Mutating a minibinder against a YopX domain protein

The target is a YopX protein domain-containing protein from Bacillota.

Target sequence: MKTIDVFQCELNKTIPLEYIGSVKYIGESFGVDSLTNDYEYNIVKDDNGDLKVVDDSEEDYLYDLMNPRPTNNSSLGGKFYYVDDPDGILANVGIEEYNN

Starting binder: QQQQQKQQQLLERYKKLSEKEAKFYLNELQSDVKILKNSKNKSDFEKRLITQFIKRLIRALKVYAQTHPKYLKGLKKAIIAFKKIQQ

The two are predicted to dock like this:
Amino acid sequence: MKTIDVFQCELNKTIPLEYIGSVKYIGESFGVDSLTNDYEYNIVKDDNGDLKVVDDSEEDYLYDLMNPRPTNNSSLGGKFYYVDDPDGILANVGIEEYNN
Amino acid sequence: QQQQQKQQQLLERYKKLSEKEAKFYLNELQSDVKILKNSKNKSDFEKRLITQFIKRLIRALKVYAQTHPKYLKGLKKAIIAFKKIQQ
Repeated sequence: MKTIDVFQCELNKTIPLEYIGSVKYIGESFGVDSLTNDYEYNIVKDDNGDLKVVDDSEEDYLYDLMNPRPTNNSSLGGKFYYVDDPDGILANVGIEEYNN
Repeated sequence: QQQQQKQQQLLERYKKLSEKEAKFYLNELQSDVKILKNSKNKSDFEKRLITQFIKRLIRALKVYAQTHPKYLKGLKKAIIAFKKIQQ
């Protein structure tokens, strides 16, 4: 099981989280330390089993992986495409492969 | 050591926000709190998603307000509203 170290603000320390894969975000950049067009992000699984994005904050946060967009709909957001999916988990969620 | 350096870089970024950025952060916080307050029909996942972003915005604005006290009133108002929703 591959892990990456992710800072946990509520614990004030870095912990290893299970690495699931990586995605590229294509769309309108949005949010406060959230997602930027054409950037790649690691996907991890937290202690609760939730899939989270290590976003621009370098901390793991929940996103709607099929429809990443700001909560107030100030932007249409964009789409994730997987770059690395060694166990097929991202594909199983419905995320398409990045082909360019 | 690396963890401490990342934490310090984050704090410095929040201290150095422009006024335009800080106003945007506060508007986003206020908007997200309203959405959460009116979220009776939203799923648990959607509520958790909104809640995590509220917490991130509060953290950033707490740091900014340490050197910009004019933002304390709006920040405290939003924190009180958020706590009421969470019980």

Every structure and binding outcome described here is a computational prediction, not a measurement.

Bearing Gln52Phe and Lys55Tyr in helix 3, the round 1 binder is predicted to bind far less strongly than the start. Phenylalanine still lies against target Tyr61 and Leu62 and reaches target Lys52, but cannot make glutamine's hydrogen bond to the Leu62 backbone. Tyrosine forfeits lysine's salt bridge to target Glu10. Either loss could matter, and the start remains the running best.

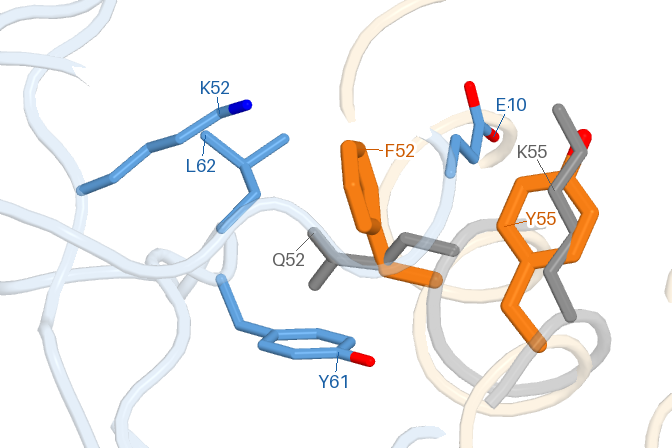
Gln52Phe and Lys55Tyr near target Glu10, Tyr61 and Leu62, with old side chains gray, new ones orange and target residues blue. Only one of the repeated predictions is pictured each time, with dashes for its possible hydrogen bonds; the text goes by what most predictions agree on, which may be fewer bonds.

Here's the deal with round 2, Lys6Gln plus Arg59Ile: predicted binding is far worse. Binder Lys6 in helix 1 and Arg59 in helix 3 pair with target Glu58 and Glu59, respectively. The neutral replacements give up these salt bridges, a likely cause of the drop, and are discarded.

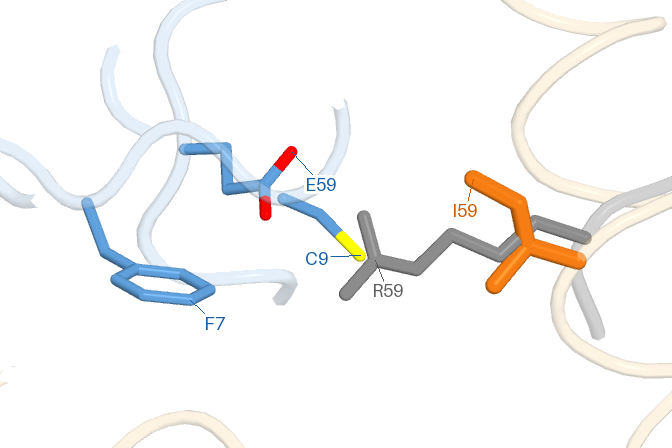
Arg59Ile beside target Phe7, Cys9 and Glu59.

Benchmarked against the running best, round 3's Arg13Ala and Arg59Phe variant ranks far lower for predicted binding. Alanine removes helix 1's salt bridge to target Asp33. Phenylalanine, like isoleucine, touches target Cys9 but cannot pair with Glu59, again suggesting that this acidic surface favors positive partners.

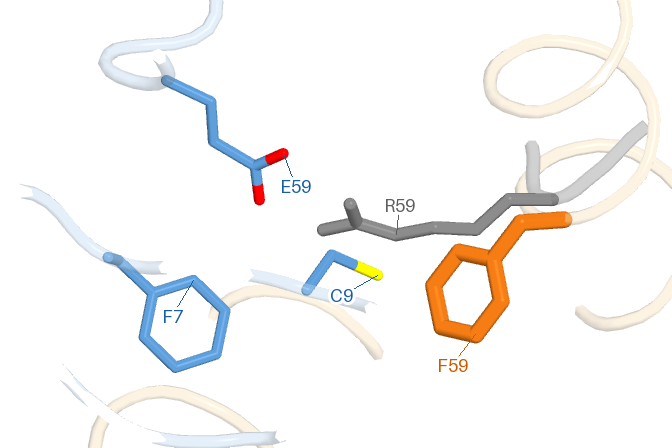
Arg59Phe beside target Phe7, Cys9 and Glu59.

Round 4's changes are Ile35Leu and Leu49Gln, and the modelled hold is neither tighter nor looser. In helix 2, Leu35 adds target Thr71 to its Asn72 contact. In helix 3, Gln49 keeps target Leu62 but trades Tyr63 for Thr71. Neither mutation is kept.

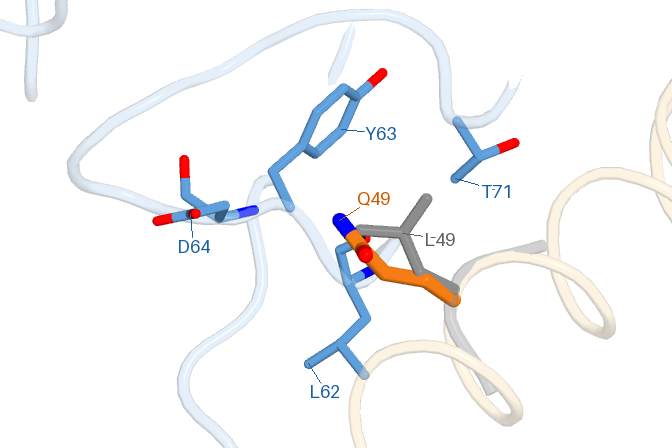
Leu49Gln among target Leu62, Tyr63 and Thr71.

With Phe53Asp and Arg56Lys in helix 3, the round 5 binder has about the same predicted strength. Aspartate exchanges aromatic packing against target Tyr61 and Tyr63 for a hydrogen bond to Thr71. Lysine preserves arginine's salt bridge to target Asp55 but loses its bond to Ser57. The running best stands.

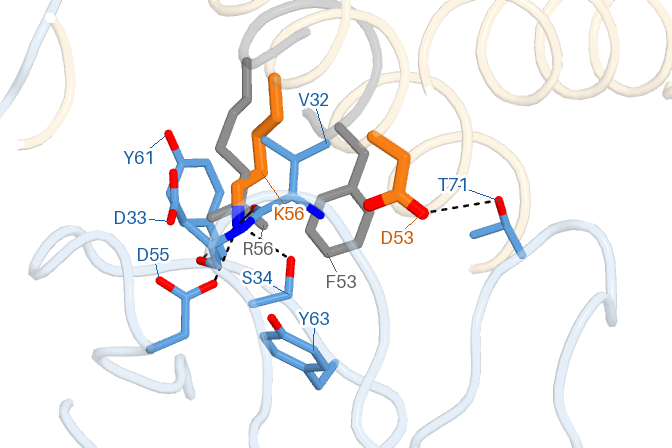
Phe53Asp and Arg56Lys with target Asp55, Tyr61, Tyr63 and Thr71.

As for round 6, Ser18Thr with Thr51Ile, the variant is predicted to bind better. Neither binder position, 18 in a loop or 51 in helix 3, steadily touches the target before or after, so contacts do not explain the gain. Both mutations are carried forward.

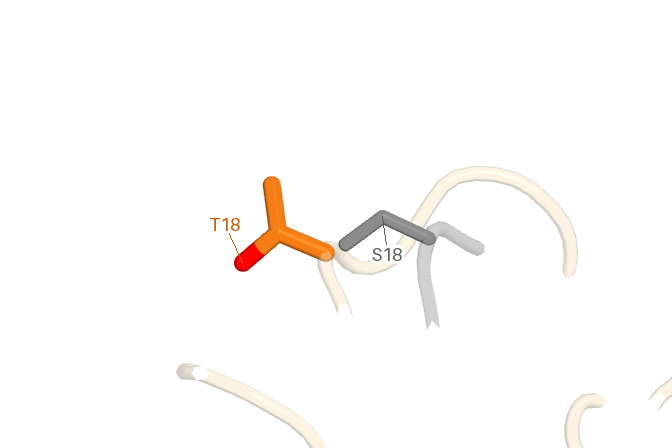
Ser18Thr, with no target residue near enough to draw.

Against this new running best, Phe53Asp alone ranks higher for predicted binding in round 7 and is kept. The ring rests against target Tyr63 and Thr71, whereas aspartate only grazes Thr71, so the benefit has no clear source in the contacts. Arg56Lys may have offset it in round 5, though that background differs.

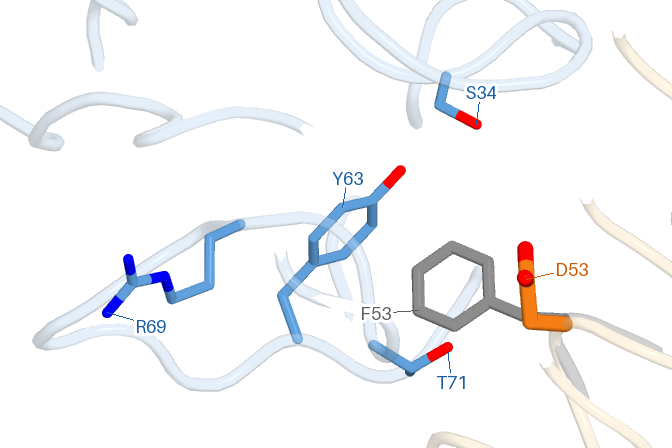
Phe53Asp near target Tyr63, Arg69 and Thr71.

Round 8 brings Gln3Asn and Leu49His, and the computed hold is looser. In helix 1, Asn3 retains contact with target Phe7 and Lys13. Binder His49 swaps leucine's nonpolar contact with target Leu62 and Tyr63 for a Leu62 backbone hydrogen bond and contact with Thr71. Binder Arg13 also loses its salt bridge. Both mutations are dropped.

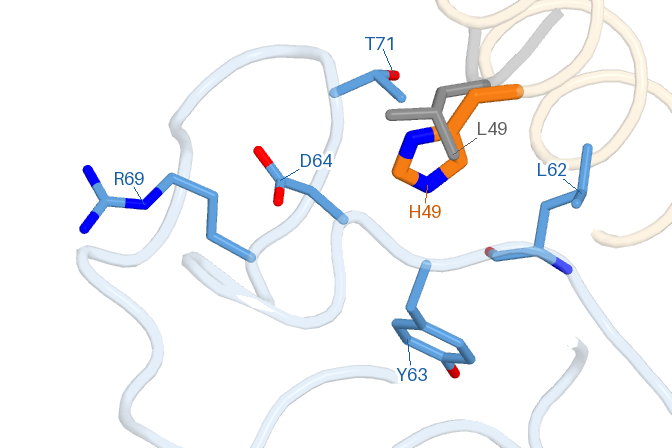
Leu49His among target Leu62, Tyr63 and Thr71.

Carrying only Leu49Asn, the round 9 binder is expected to bind less strongly. Asparagine makes the same trade as histidine, and target Asp33 switches from binder Arg13 to Arg56 and Arg59. A new hydrogen bond apparently does not repay the lost packing and rearrangement, so leucine stays.

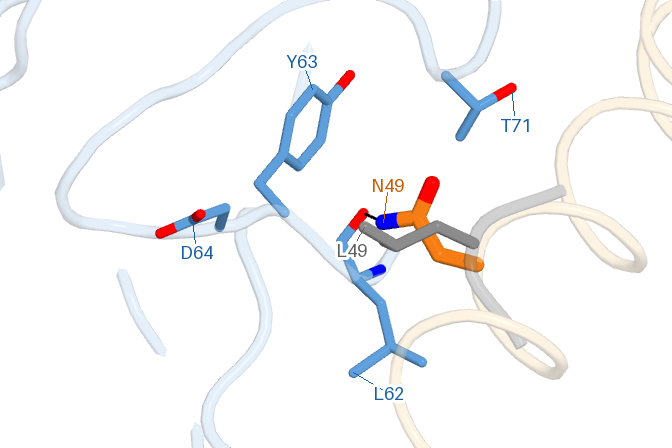
Leu49Asn among target Leu62, Tyr63 and Thr71.

Here's how Gln52Ser fares in round 10: predicted binding is far worse. Serine keeps the hydrogen bond to target Leu62's backbone but no longer reaches Tyr61, and some helix 1 packing disappears. Together with round 1, this suggests that glutamine, which stays, supplies both reach and a polar tip.

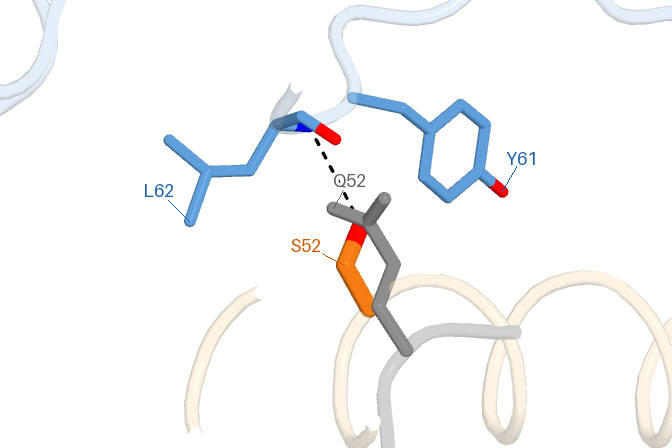
Gln52Ser beside target Tyr61 and Leu62.

Compared with the running best, round 11's Leu57Phe ranks about equally for predicted binding. Either side chain in this helix 3 position rests against target Val32. The extra bulk seems tolerated without benefit and is not adopted.

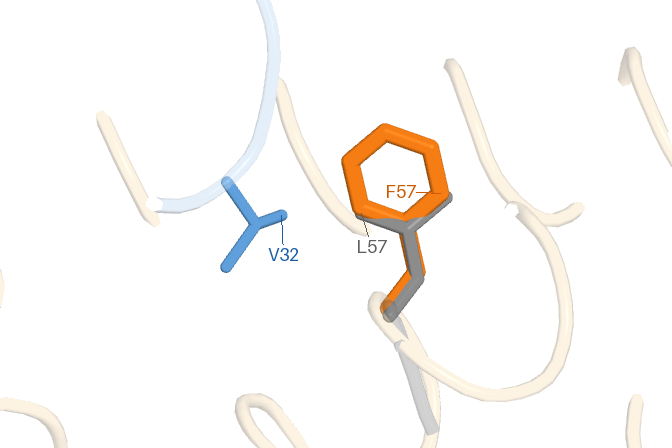
Leu57Phe beside target Val32.

The changes in round 12 are Tyr25Phe and Asp53Gln, and the modelled hold is much the same. Binder Phe25 in helix 2 still meets target Val32, suggesting that the hydroxyl is dispensable. Gln53, like aspartate, only brushes target Thr71. Neither is retained.

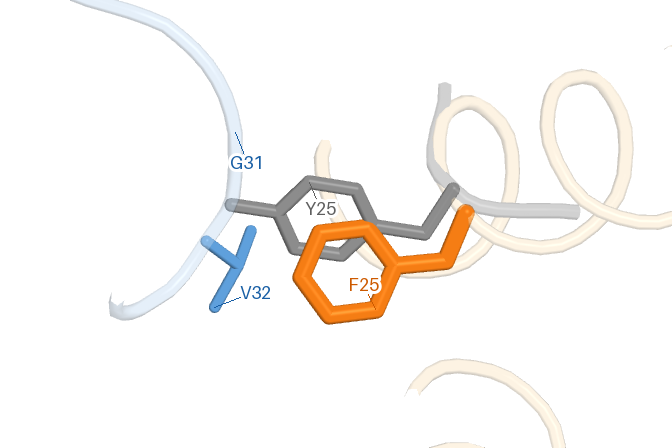
Tyr25Phe beside target Gly31 and Val32.

Bearing Asp32Leu and Ile35Leu in helix 2, the round 13 binder is predicted to bind more strongly and becomes the running best. Aspartate's hydrogen bond to target Thr71 goes, both leucines settle against Thr71 and Asn72, and binder Leu49 now reaches Thr71 too. Even polar residues offer carbon surface, such as threonine's methyl group, and covering it may help. Neither mutation is tested alone, so the credit belongs to the pair.

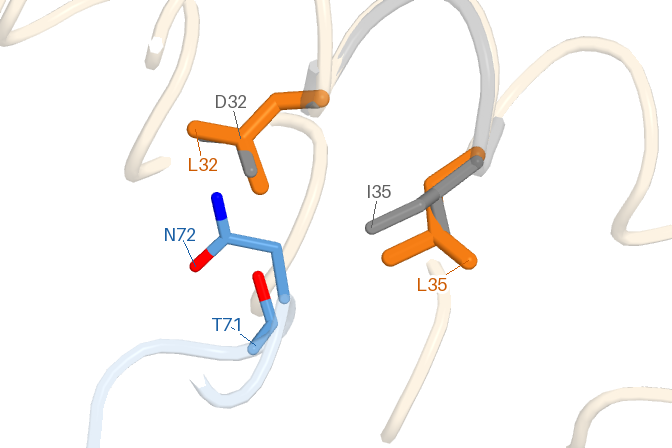
Asp32Leu and Ile35Leu beside target Thr71 and Asn72.

The story with Leu49Thr plus Ala60Pro, in round 14, is far worse predicted binding. The shorter threonine keeps target Leu62 but loses Tyr63 and Thr71. Proline, like alanine, hardly meets target Val32, but it lacks a backbone amide hydrogen and may distort helix 3. Both are rejected.

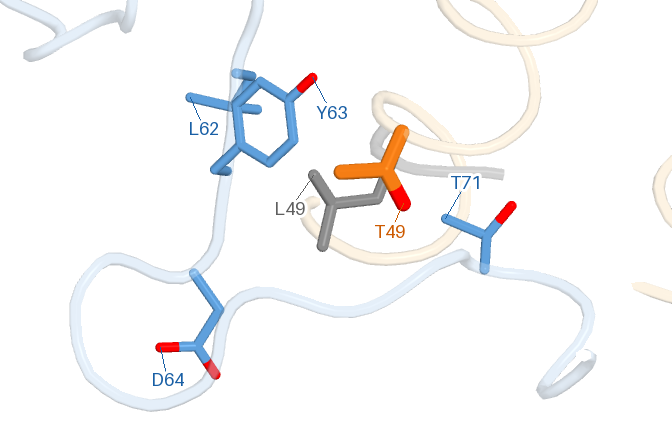
Leu49Thr among target Leu62, Tyr63 and Thr71.

Set against the running best, round 15's Phe45Arg and Arg56Leu variant ranks far lower for predicted binding. In helix 3, Phe45 normally lies against target Leu62 and Asp64, while binder Arg56 pairs with target Asp55 and hydrogen-bonds to Tyr63 and the Val32 and Asp33 backbone. Leucine cannot supply those polar interactions, but the variant cannot be placed reliably, so its contacts are unknown. It is set aside.

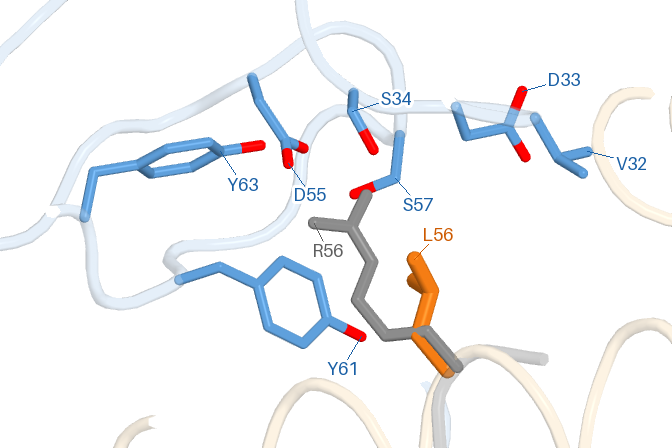
Arg56Leu with target Val32, Asp33, Asp55 and Tyr63.

Round 16 introduces Ser31Ala and Phe45Leu, and the computed hold is far looser. Alanine removes a hydrogen bond from helix 2 to target Asn72, while leucine keeps target Leu62 but loses Asp64. The missing hydroxyl, the missing ring or both could be responsible, and neither mutation is kept.

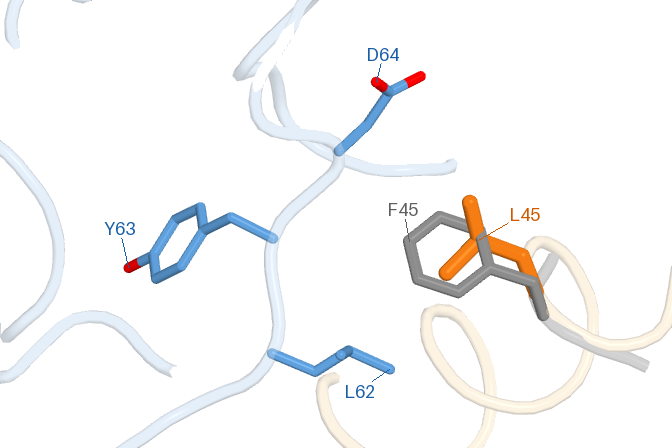
Phe45Leu beside target Leu62, Tyr63 and Asp64.

With Leu35Lys, the round 17 binder has roughly unchanged predicted strength. Lysine replaces packing against target Thr71 and Asn72 with a hydrogen bond to the Thr71 backbone, and binder Arg13 shifts from target Asp33 to the Val32 backbone. Gains and losses may cancel, and leucine stays.

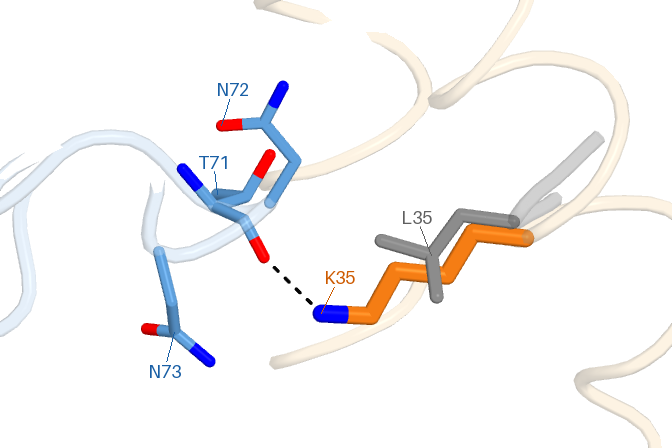
Leu35Lys beside target Thr71, Asn72 and Asn73.

The overall best is the round 13 design, predicted to bind far better than the start. It carries Ser18Thr, Asp32Leu, Ile35Leu, Thr51Ile and Phe53Asp.

Final binder: QQQQQKQQQLLERYKKLTEKEAKFYLNELQSLVKLLKNSKNKSDFEKRLIIQDIKRLIRALKVYAQTHPKYLKGLKKAIIAFKKIQQ

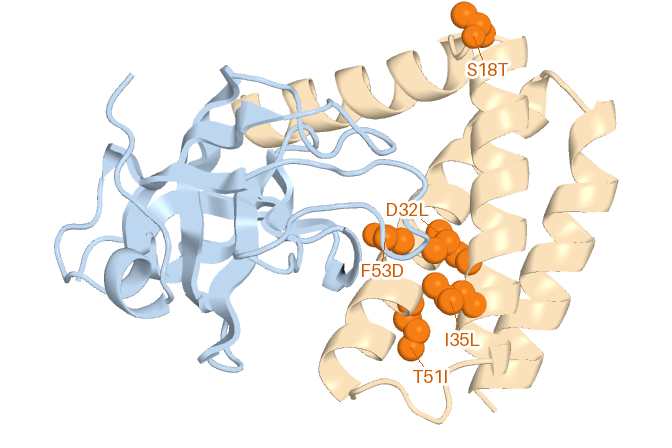
The final complex, with the target pale blue, the binder pale orange and side chains that differ from the start as orange spheres.

The predictions favor a binder that meets this target's acidic residues with positive charge: binder Lys6, Arg13, Arg48, Arg56 and Arg59 face target Glu58, Asp33, Asp50, Asp55 and Glu59, respectively. Around target Tyr61 to Asp64, they favor keeping helix 3's aromatic Phe45, nonpolar Leu49 and long, hydrogen-bonding Gln52. Near target Thr71 and Asn72, they favor leucines together at binder positions 32 and 35, and aspartate over phenylalanine at 53. Binder positions 25 and 57 cover target Val32 and tolerate phenylalanine, while the binder's Thr18 and Ile51 help as a pair without steady contact.

The predictions argue against shortening binder Gln52 or making Leu49 polar, which at best ties. They also disfavor neutralizing the interface lysines and arginines, replacing Ser31 or Phe45, and putting proline in helix 3, although those warnings come from paired mutations whose separate effects are unknown.